The target was a bacterial protein, the putative toxin component of a toxin-antitoxin system, from the PIN family.

Target sequence: MRVVIDTNILVSGSINPHGAPGRVVDAVLTEAVTVLYDDRIIGEYRDVLRRLKFGFNQGDVDALALFIETTGELAAVKGLDVVLPDPDDLAFLEVADAGSADGLVTGNPKHFKPVRGRHRVNIWRPADLLSRLH

Starting minibinder sequence: FSIDDEKLELALSIFKWVLRRLRASGDVDVKDIVRRQLKFFFKLFNVKDEDEFASFFRRYKRAVEEDDELKSISPPGDSYEFALRVFREWARA

In silico complex, binder last:
């Protein structure tokens, strides 16, 4: 199972390990899924996960980003002619398309509904991914 | 062949994180967790052959034995032979 993971899933799953986002983080750490990324995505993971406001051990935060970079799949991105509600989300969609991901996992599927253009990436909530693993 | 101590410390914190989360779930296969974490370490440190594995394992074992959390969970018995088998299987893949 090869997926792109929206940063908010890693944040939510690190804060509350027992919810569906937390089980997605477990799937990453046990390599039940392979995370597709590029430099933009891994940079965002590092920046967001290093923020102390999340109230967990900083070493664990840095280690998750290192784990994803080490065990994940770097994708060579081609741009998409797609406009999203938040242009900062485009990197996730572009990597998912270029890498032929099985899905893009997000808490906010509406953020990946194009304002303009089209894509073929499967947009999954955490529960959708988890149902496909077992 | 040498191992960055800061990088090793980060890698060990992942190991502890996985153990805490899976123990909390009550479904813990410690040998499977150790196998997966060893494979992560082989990737992280680019362990290329059995000489580098031996050097890696000496440093890894020392770090685990010095960590209060990890030393209590490490599988007993011949941990070198177990880890070497994991390395050989991983290197073939």
């Amino acid at each position: 199972m090869r997926v792109v993971i929206d940063t908010n899933i890693l944040v939510s799953g690190s804060i509350n390990p027992h919810g569906a986002p937390g089980r997605v983080v477990d799937a990453v750490l046990t390599e039940a899924v392979t995370v597709l990324y590029d430099d933009r995505i891994i940079g965002e993971y590092r920046d967001v996960l290093r923020r102390l406001k999340f109230g967990f051990n900083q070493g664990d935060v840095d280690a998750l980003a290192l784990f994803i970079e080490t065990t994940g799949e770097l994708a060579a991105v081609k741009g998409l002619d797609v406009v999203l509600p938040d242009p900062d989300d485009l990197a996730f969609l572009e990597v998912a398309d270029a890498g032929s991901a099985d899905g893009l996992v997000t808490g906010n599927p509406k953020h990946f509904k194009p304002v303009r253009g089209r894509h073929r990436v499967n947009i999954w909530r955490p529960a959708d991914l988890l149902s496909r693993l077992h | 062949f040498s191992i960055d101590d800061e990088k090793l410390e980060l890698a060990l914190s992942i190991f502890k994180w996985v153990l805490r989360r899976l123990r909390a779930s009550g479904d813990v296969d410690v040998k499977d967790i150790v196998r997966r974490q060893l494979k992560f370490f082989f990737k992280l440190f680019n362990v290329k052959d059995e000489d580098e594995f031996a050097s890696f394992f000496r440093r890894y074992k020392r770090a685990v034995e010095e960590d209060d959390e990890l030393k209590s969970i490490s599988p007993p018995g011949d941990s070198y032979e177990f880890a070497l088998r994991v390395f050989r299987e991983w290197a073939r893949a």

All structures and binding effects here were computed rather than measured, so they may be mistaken.

Round 1 made the mutation I14→Y in the binder's first helix, where I14 lay against target A63 and F67. The mutation lowered predicted affinity. The tyrosine kept those partners and reached target L29, so lost contacts did not explain the drop, though the ring may have fitted this hydrophobic patch less well. The starting design remained the reference, the best design so far and the base for new mutations.

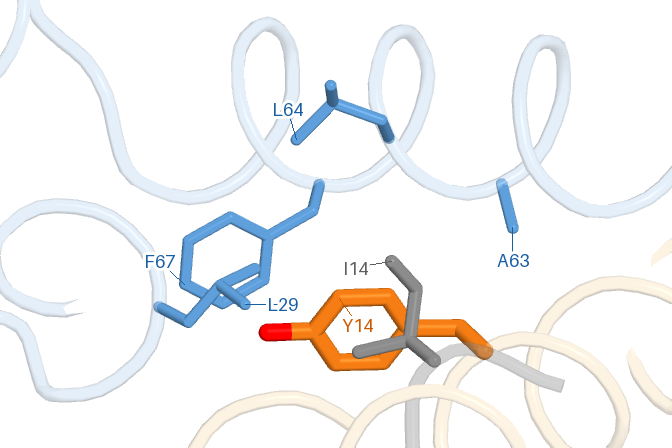
I14→Y is shown beside target L29, A63, L64 and F67, with the old side chain gray, the new one orange and target residues blue. These views use one predicted model apiece and draw its polar contacts as dashes; the discussion ignores those that don't recur across predictions.

Round 2 tried Q37→Y + F40→W in the binder's second helix. Q37 had grazed target L29 and F67, while F40 rested on target F67 and T70. Applied to the reference, the pair was about neutral for modelled binding and was not kept. Both new rings met target F67. Y37 also hydrogen-bonded to the backbone of target L29, and W40 touched target T71 and hydrogen-bonded to T70. The added contacts brought no clear net benefit.

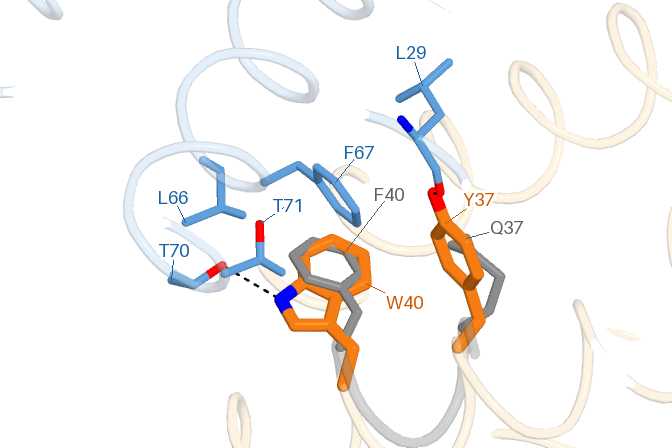
Q37→Y + F40→W is shown with target L29, L66, F67, T70 and T71.

Round 3 combined L10→F + Q37→L. Binder L10, in the first helix, sat against target L66, and Q37 only brushed the target. Predicted binding strength seemed lower than for the reference. The variant could not be placed reliably on the target, leaving no contacts to explain why.

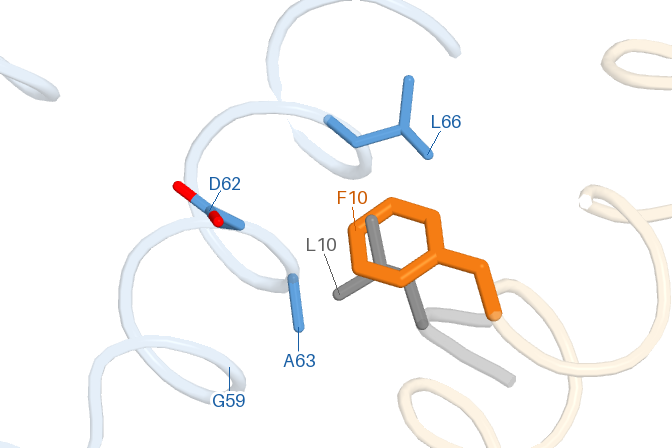
L10→F is shown with target G59, D62, A63 and L66.

Round 4 tested F40→Y, adding a hydroxyl to the binder ring that lay on target F67 and T70. This raised predicted affinity, and the variant became the reference. Y40 retained those contacts and also touched target T71. A ring with a polar tip may have suited a spot where phenylalanine bordered threonines.

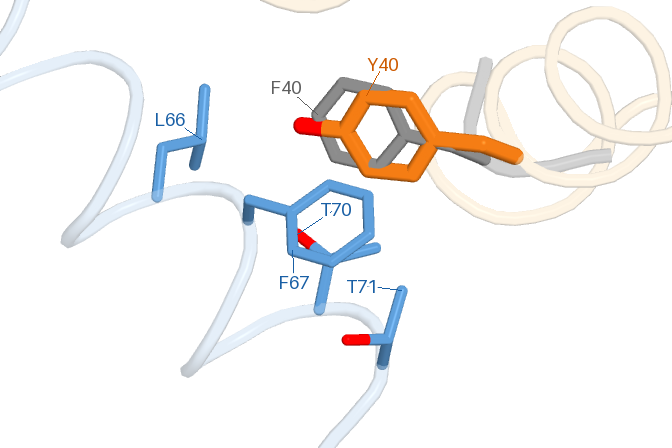
F40→Y is shown with target L66, F67, T70 and T71.

Round 5 introduced E9→S + R36→A. Binder E9 had no lasting contact, while R36, in the second helix, leaned on target T30. Applied to the reference, the pair strongly disfavored modelled binding. A36 still touched target T30 and S9 stayed off the interface, so the contacts offered little explanation.

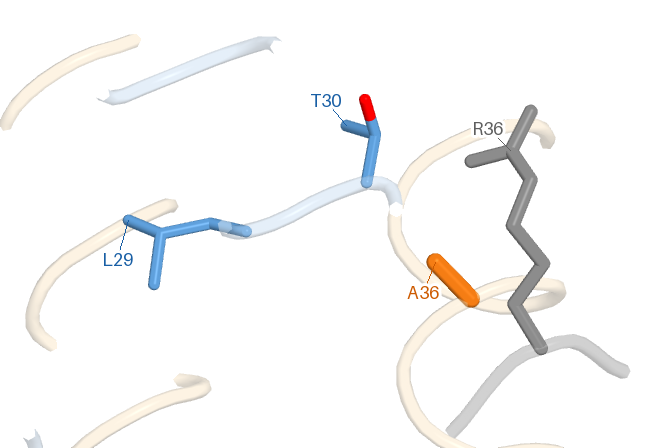
R36→A is shown with target L29 and T30.

Round 6 paired I14→N + R21→Q in the first helix. I14 had contacted target A63 and F67. R21 had lain against target P17, hydrogen-bonded to the G22 backbone and formed a salt bridge with D26. Computed binding strength was far lower than for the reference. N14 hydrogen-bonded to the backbone of target A63 but lost F67, and Q21 touched target P17 and D26 without a charge to pair. Either the polar group in a hydrophobic patch or the missing salt bridge could have contributed.

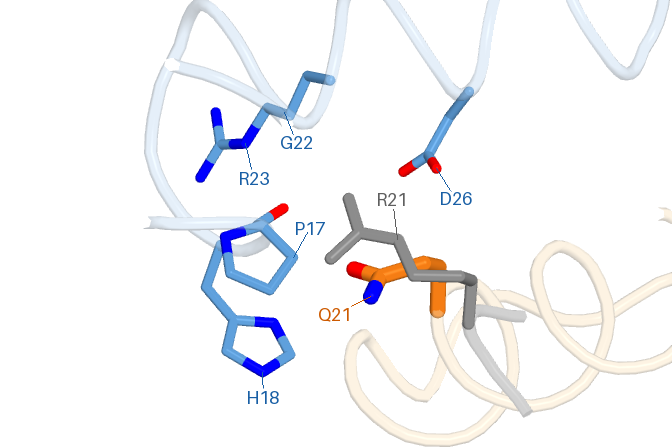
R21→Q is shown with target P17, H18, G22, R23 and D26.

Round 7 made W17→F in the first helix, where the tryptophan covered target L29, D60 and L64. The mutation reduced expected affinity. F17 kept target L29 and D60 but lost L64, while binder R20 gained a salt bridge to target D60. The smaller ring probably filled the site less completely.

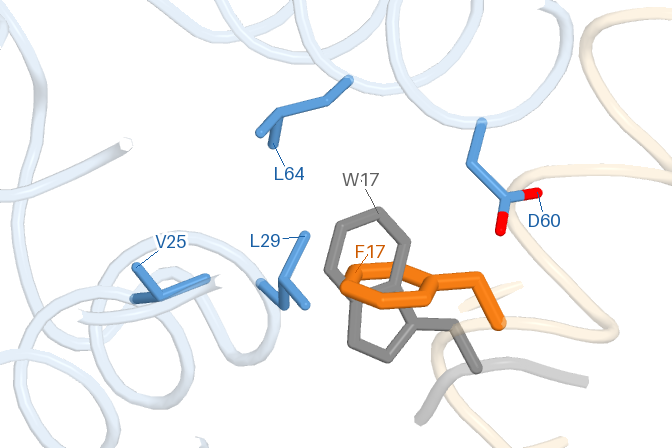
W17→F is shown with target V25, L29, D60 and L64.

Round 8 tried K7→M + W17→M, replacing the same tryptophan and a first-helix lysine that skimmed target L66. On the reference, these mutations disfavored predicted binding. M7 made no stable contact, whereas M17 reached all the tryptophan's partners plus target A63. Among other shifts, binder L10 lost target D62 and A63, and binder L44 lost target L66. A flexible chain may have been a poor substitute for a broad ring, though its effect was not isolated.

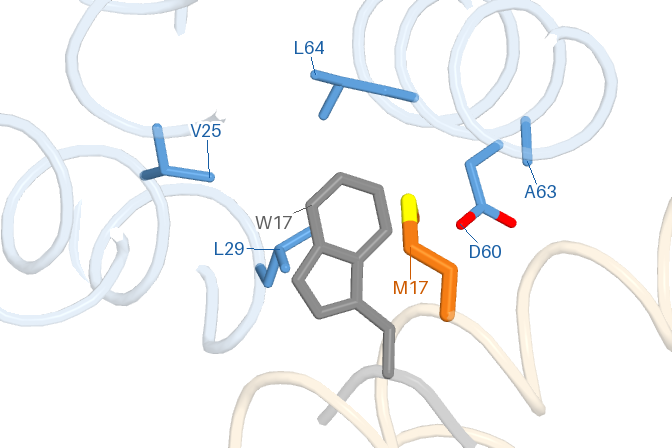
W17→M is shown with target V25, L29, D60, A63 and L64.

Round 9 brought Q37→F + L44→A to the second helix. Q37 had lightly touched target L29, and L44 had rested on target L66 and T70. Modelled binding appeared much weaker than for the reference. F37 met target F67, but A44 scarcely reached target T70, and binder Y40 lost target T71. Removing the leucine's bulk plausibly loosened this edge, although the added ring could also have been responsible.

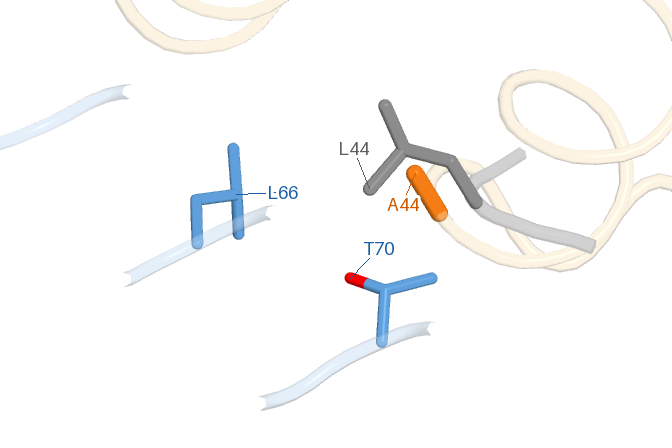
L44→A is shown with target L66 and T70.

Round 10 combined S13→A + Y40→N. Binder S13, in the first helix, had grazed target D60 and A63, while Y40 lay across target F67, T70 and T71. The pair sharply lowered predicted affinity. A13 only brushed target A63, and N40 exchanged the ring's packing for a hydrogen bond to target E31. That exchange was a likely cost, but could not be separated from the other mutation here.

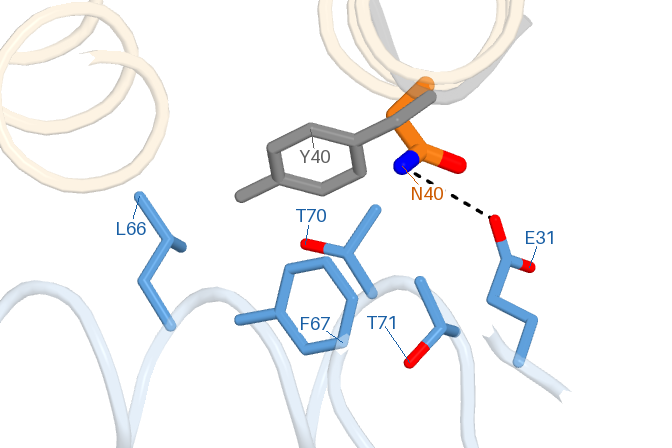
Y40→N is shown with target E31, L66, F67, T70 and T71.

Round 11 tested Y40→Q alone, again replacing the ring on target F67, T70 and T71. Applied to the reference, it strongly disfavored computed binding. No trustworthy bound arrangement emerged, but the result suggested that a polar group could not stand in for the aromatic ring.

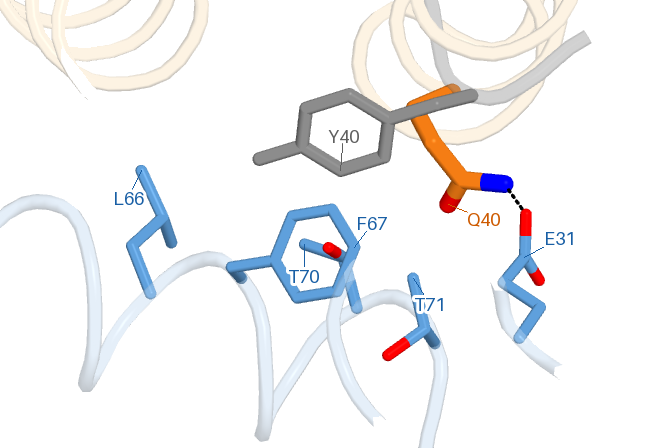
Y40→Q is shown with target E31, L66, F67, T70 and T71.

Round 12 made S13→V + A24→E in the first helix. S13 had been just within reach of target D60 and A63, and A24 had no steady partner. Predicted binding strength was higher than for the reference, so both mutations were carried forward. V13 settled against target D60 and A63, E24 grazed target H18, and binder K7 now rested on target L66. Valine may have filled space that serine left open, though the glutamate could also have helped.

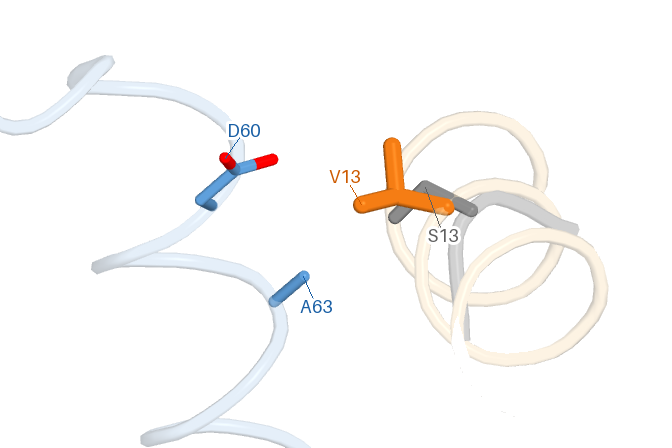
S13→V is shown with target D60 and A63.

Round 13 tried I14→A + V18→Q in the same helix. I14 had touched target L29, A63 and F67, and V18 had shared target L29. The mutations decreased expected affinity. A14 kept only faint contact with target A63 and F67, while Q18 stayed on target L29 and hydrogen-bonded to its backbone. The new bond apparently did not repay the lost hydrophobic packing.

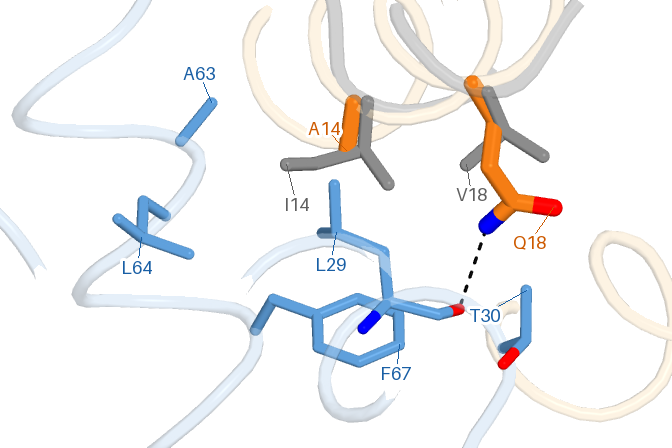
I14→A + V18→Q is shown with target L29, T30, A63, L64 and F67.

Round 14 made Y40→F, removing the hydroxyl from the binder ring on target F67, T70 and T71. Applied to the reference, this reversal disfavored modelled binding, in agreement with round 4. F40 kept the same partners, so reaching target T71 did not by itself explain tyrosine's advantage. Binder K7 and R36 lost their packing against target L66 and T30, respectively, hinting that the hydroxyl influenced how the binder sat.

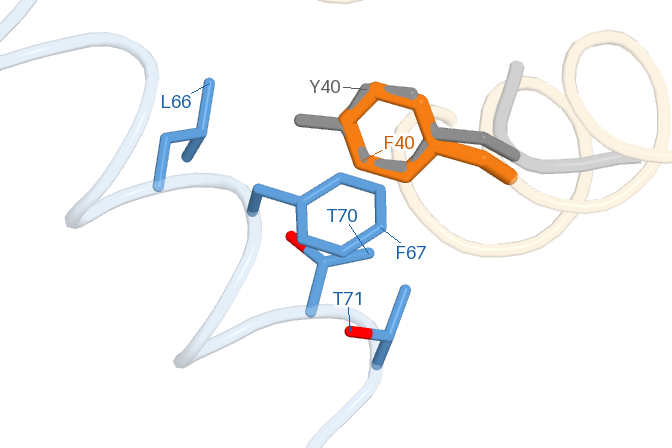
Y40→F is shown with target L66, F67, T70 and T71.

Round 15 paired K7→E + I14→M. Binder K7 had lain on target L66, and I14 on target L29, A63 and F67. Computed binding strength fell below that of the reference. E7 still met target L66, M14 traded target L29 for L64, and binder W17 also lost target L29. Isoleucine's branched shape may have mattered, but so might the charge reversal.

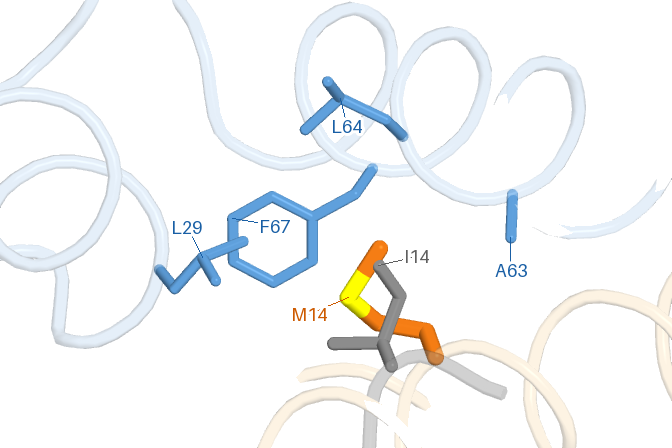
I14→M is shown with target L29, A63, L64 and F67.

Round 16 introduced K7→I + R21→H. Binder K7 had contacted target L66, while R21 lay on target P17, hydrogen-bonded to its backbone and paired with target D26. The mutations greatly lowered predicted affinity. I7 preserved the lysine's contact, but H21 kept only the packing against target P17. As in round 6, a large drop accompanied the loss of arginine's salt bridge and backbone bond, making that loss the likelier cause.

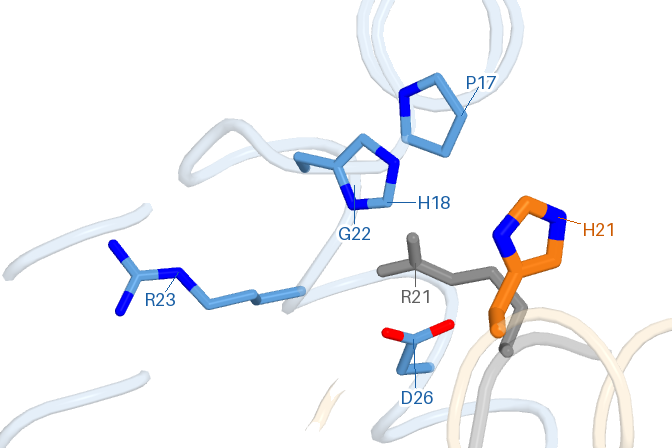
R21→H is shown with target P17, H18, G22, R23 and D26.

Round 17 combined V13→I + K39→R. Binder V13 had rested on target D60 and A63, and K39, in the second helix, had no lasting contact. Applied to the reference, the pair favored predicted binding and was kept. I13 extended the packing to target G59, while R39 found no steady partner. The larger hydrophobic side chain was the more plausible contributor, although it was not tested alone.

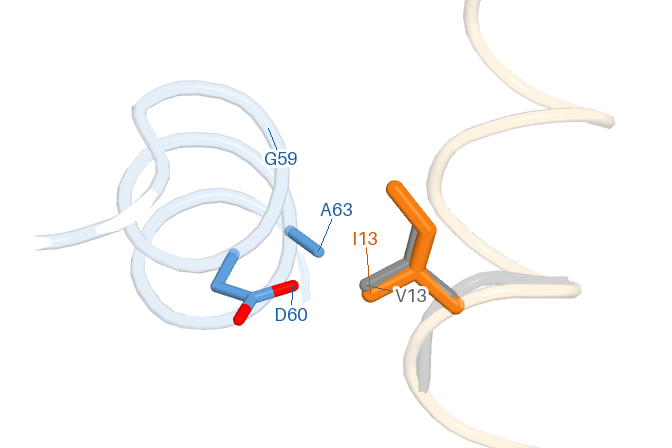
V13→I is shown with target G59, D60 and A63.

The round 17 variant was the best overall, differing from the start by S13→I + A24→E + K39→R + F40→Y. Its predicted binding was far better than the starting design's, and its interface was modelled with confidence.

Final sequence: FSIDDEKLELALIIFKWVLRRLRESGDVDVKDIVRRQLRYFFKLFNVKDEDEFASFFRRYKRAVEEDDELKSISPPGDSYEFALRVFREWARA

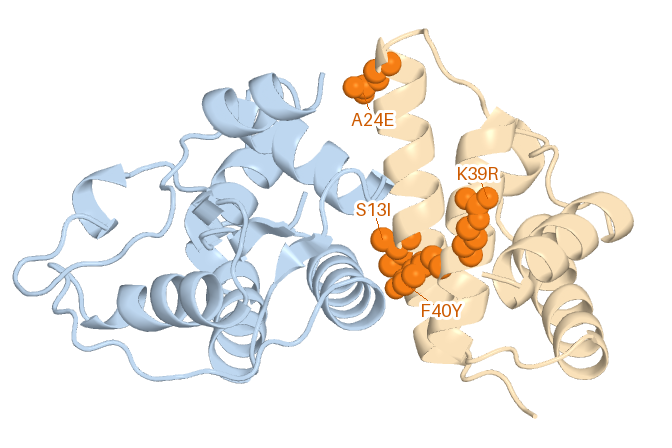
The whole final complex is shown with the target pale blue, the binder pale orange and the side chains that differ from the start as orange spheres.

Against this target, the predictions favored a binder whose helices laid a close-fitting hydrophobic face over target L29, A63, L64, L66 and F67. On the first helix, that meant a branched hydrophobic residue at position 13, isoleucine at 14 and tryptophan's broad ring at 17, flanked by L10 and V18. On the second, it meant an aromatic ring at 40, preferably tyrosine, against target F67, T70 and T71, with binder L44 alongside. The favored designs also kept binder R21 paired with target D26, and binder R36 beside target T30. The evidence was most direct for binder positions 14, 17 and 40, which were mutated singly.

The predictions disfavored small polar side chains at binder position 40, smaller ones at 17, and every replacement tried at 14. Variants that lost R21, R36 or L44 fared much worse, though always alongside another mutation. New hydrogen bonds did not rescue designs that had given up hydrophobic packing, and the predicted gains came from modest additions that left this core in place.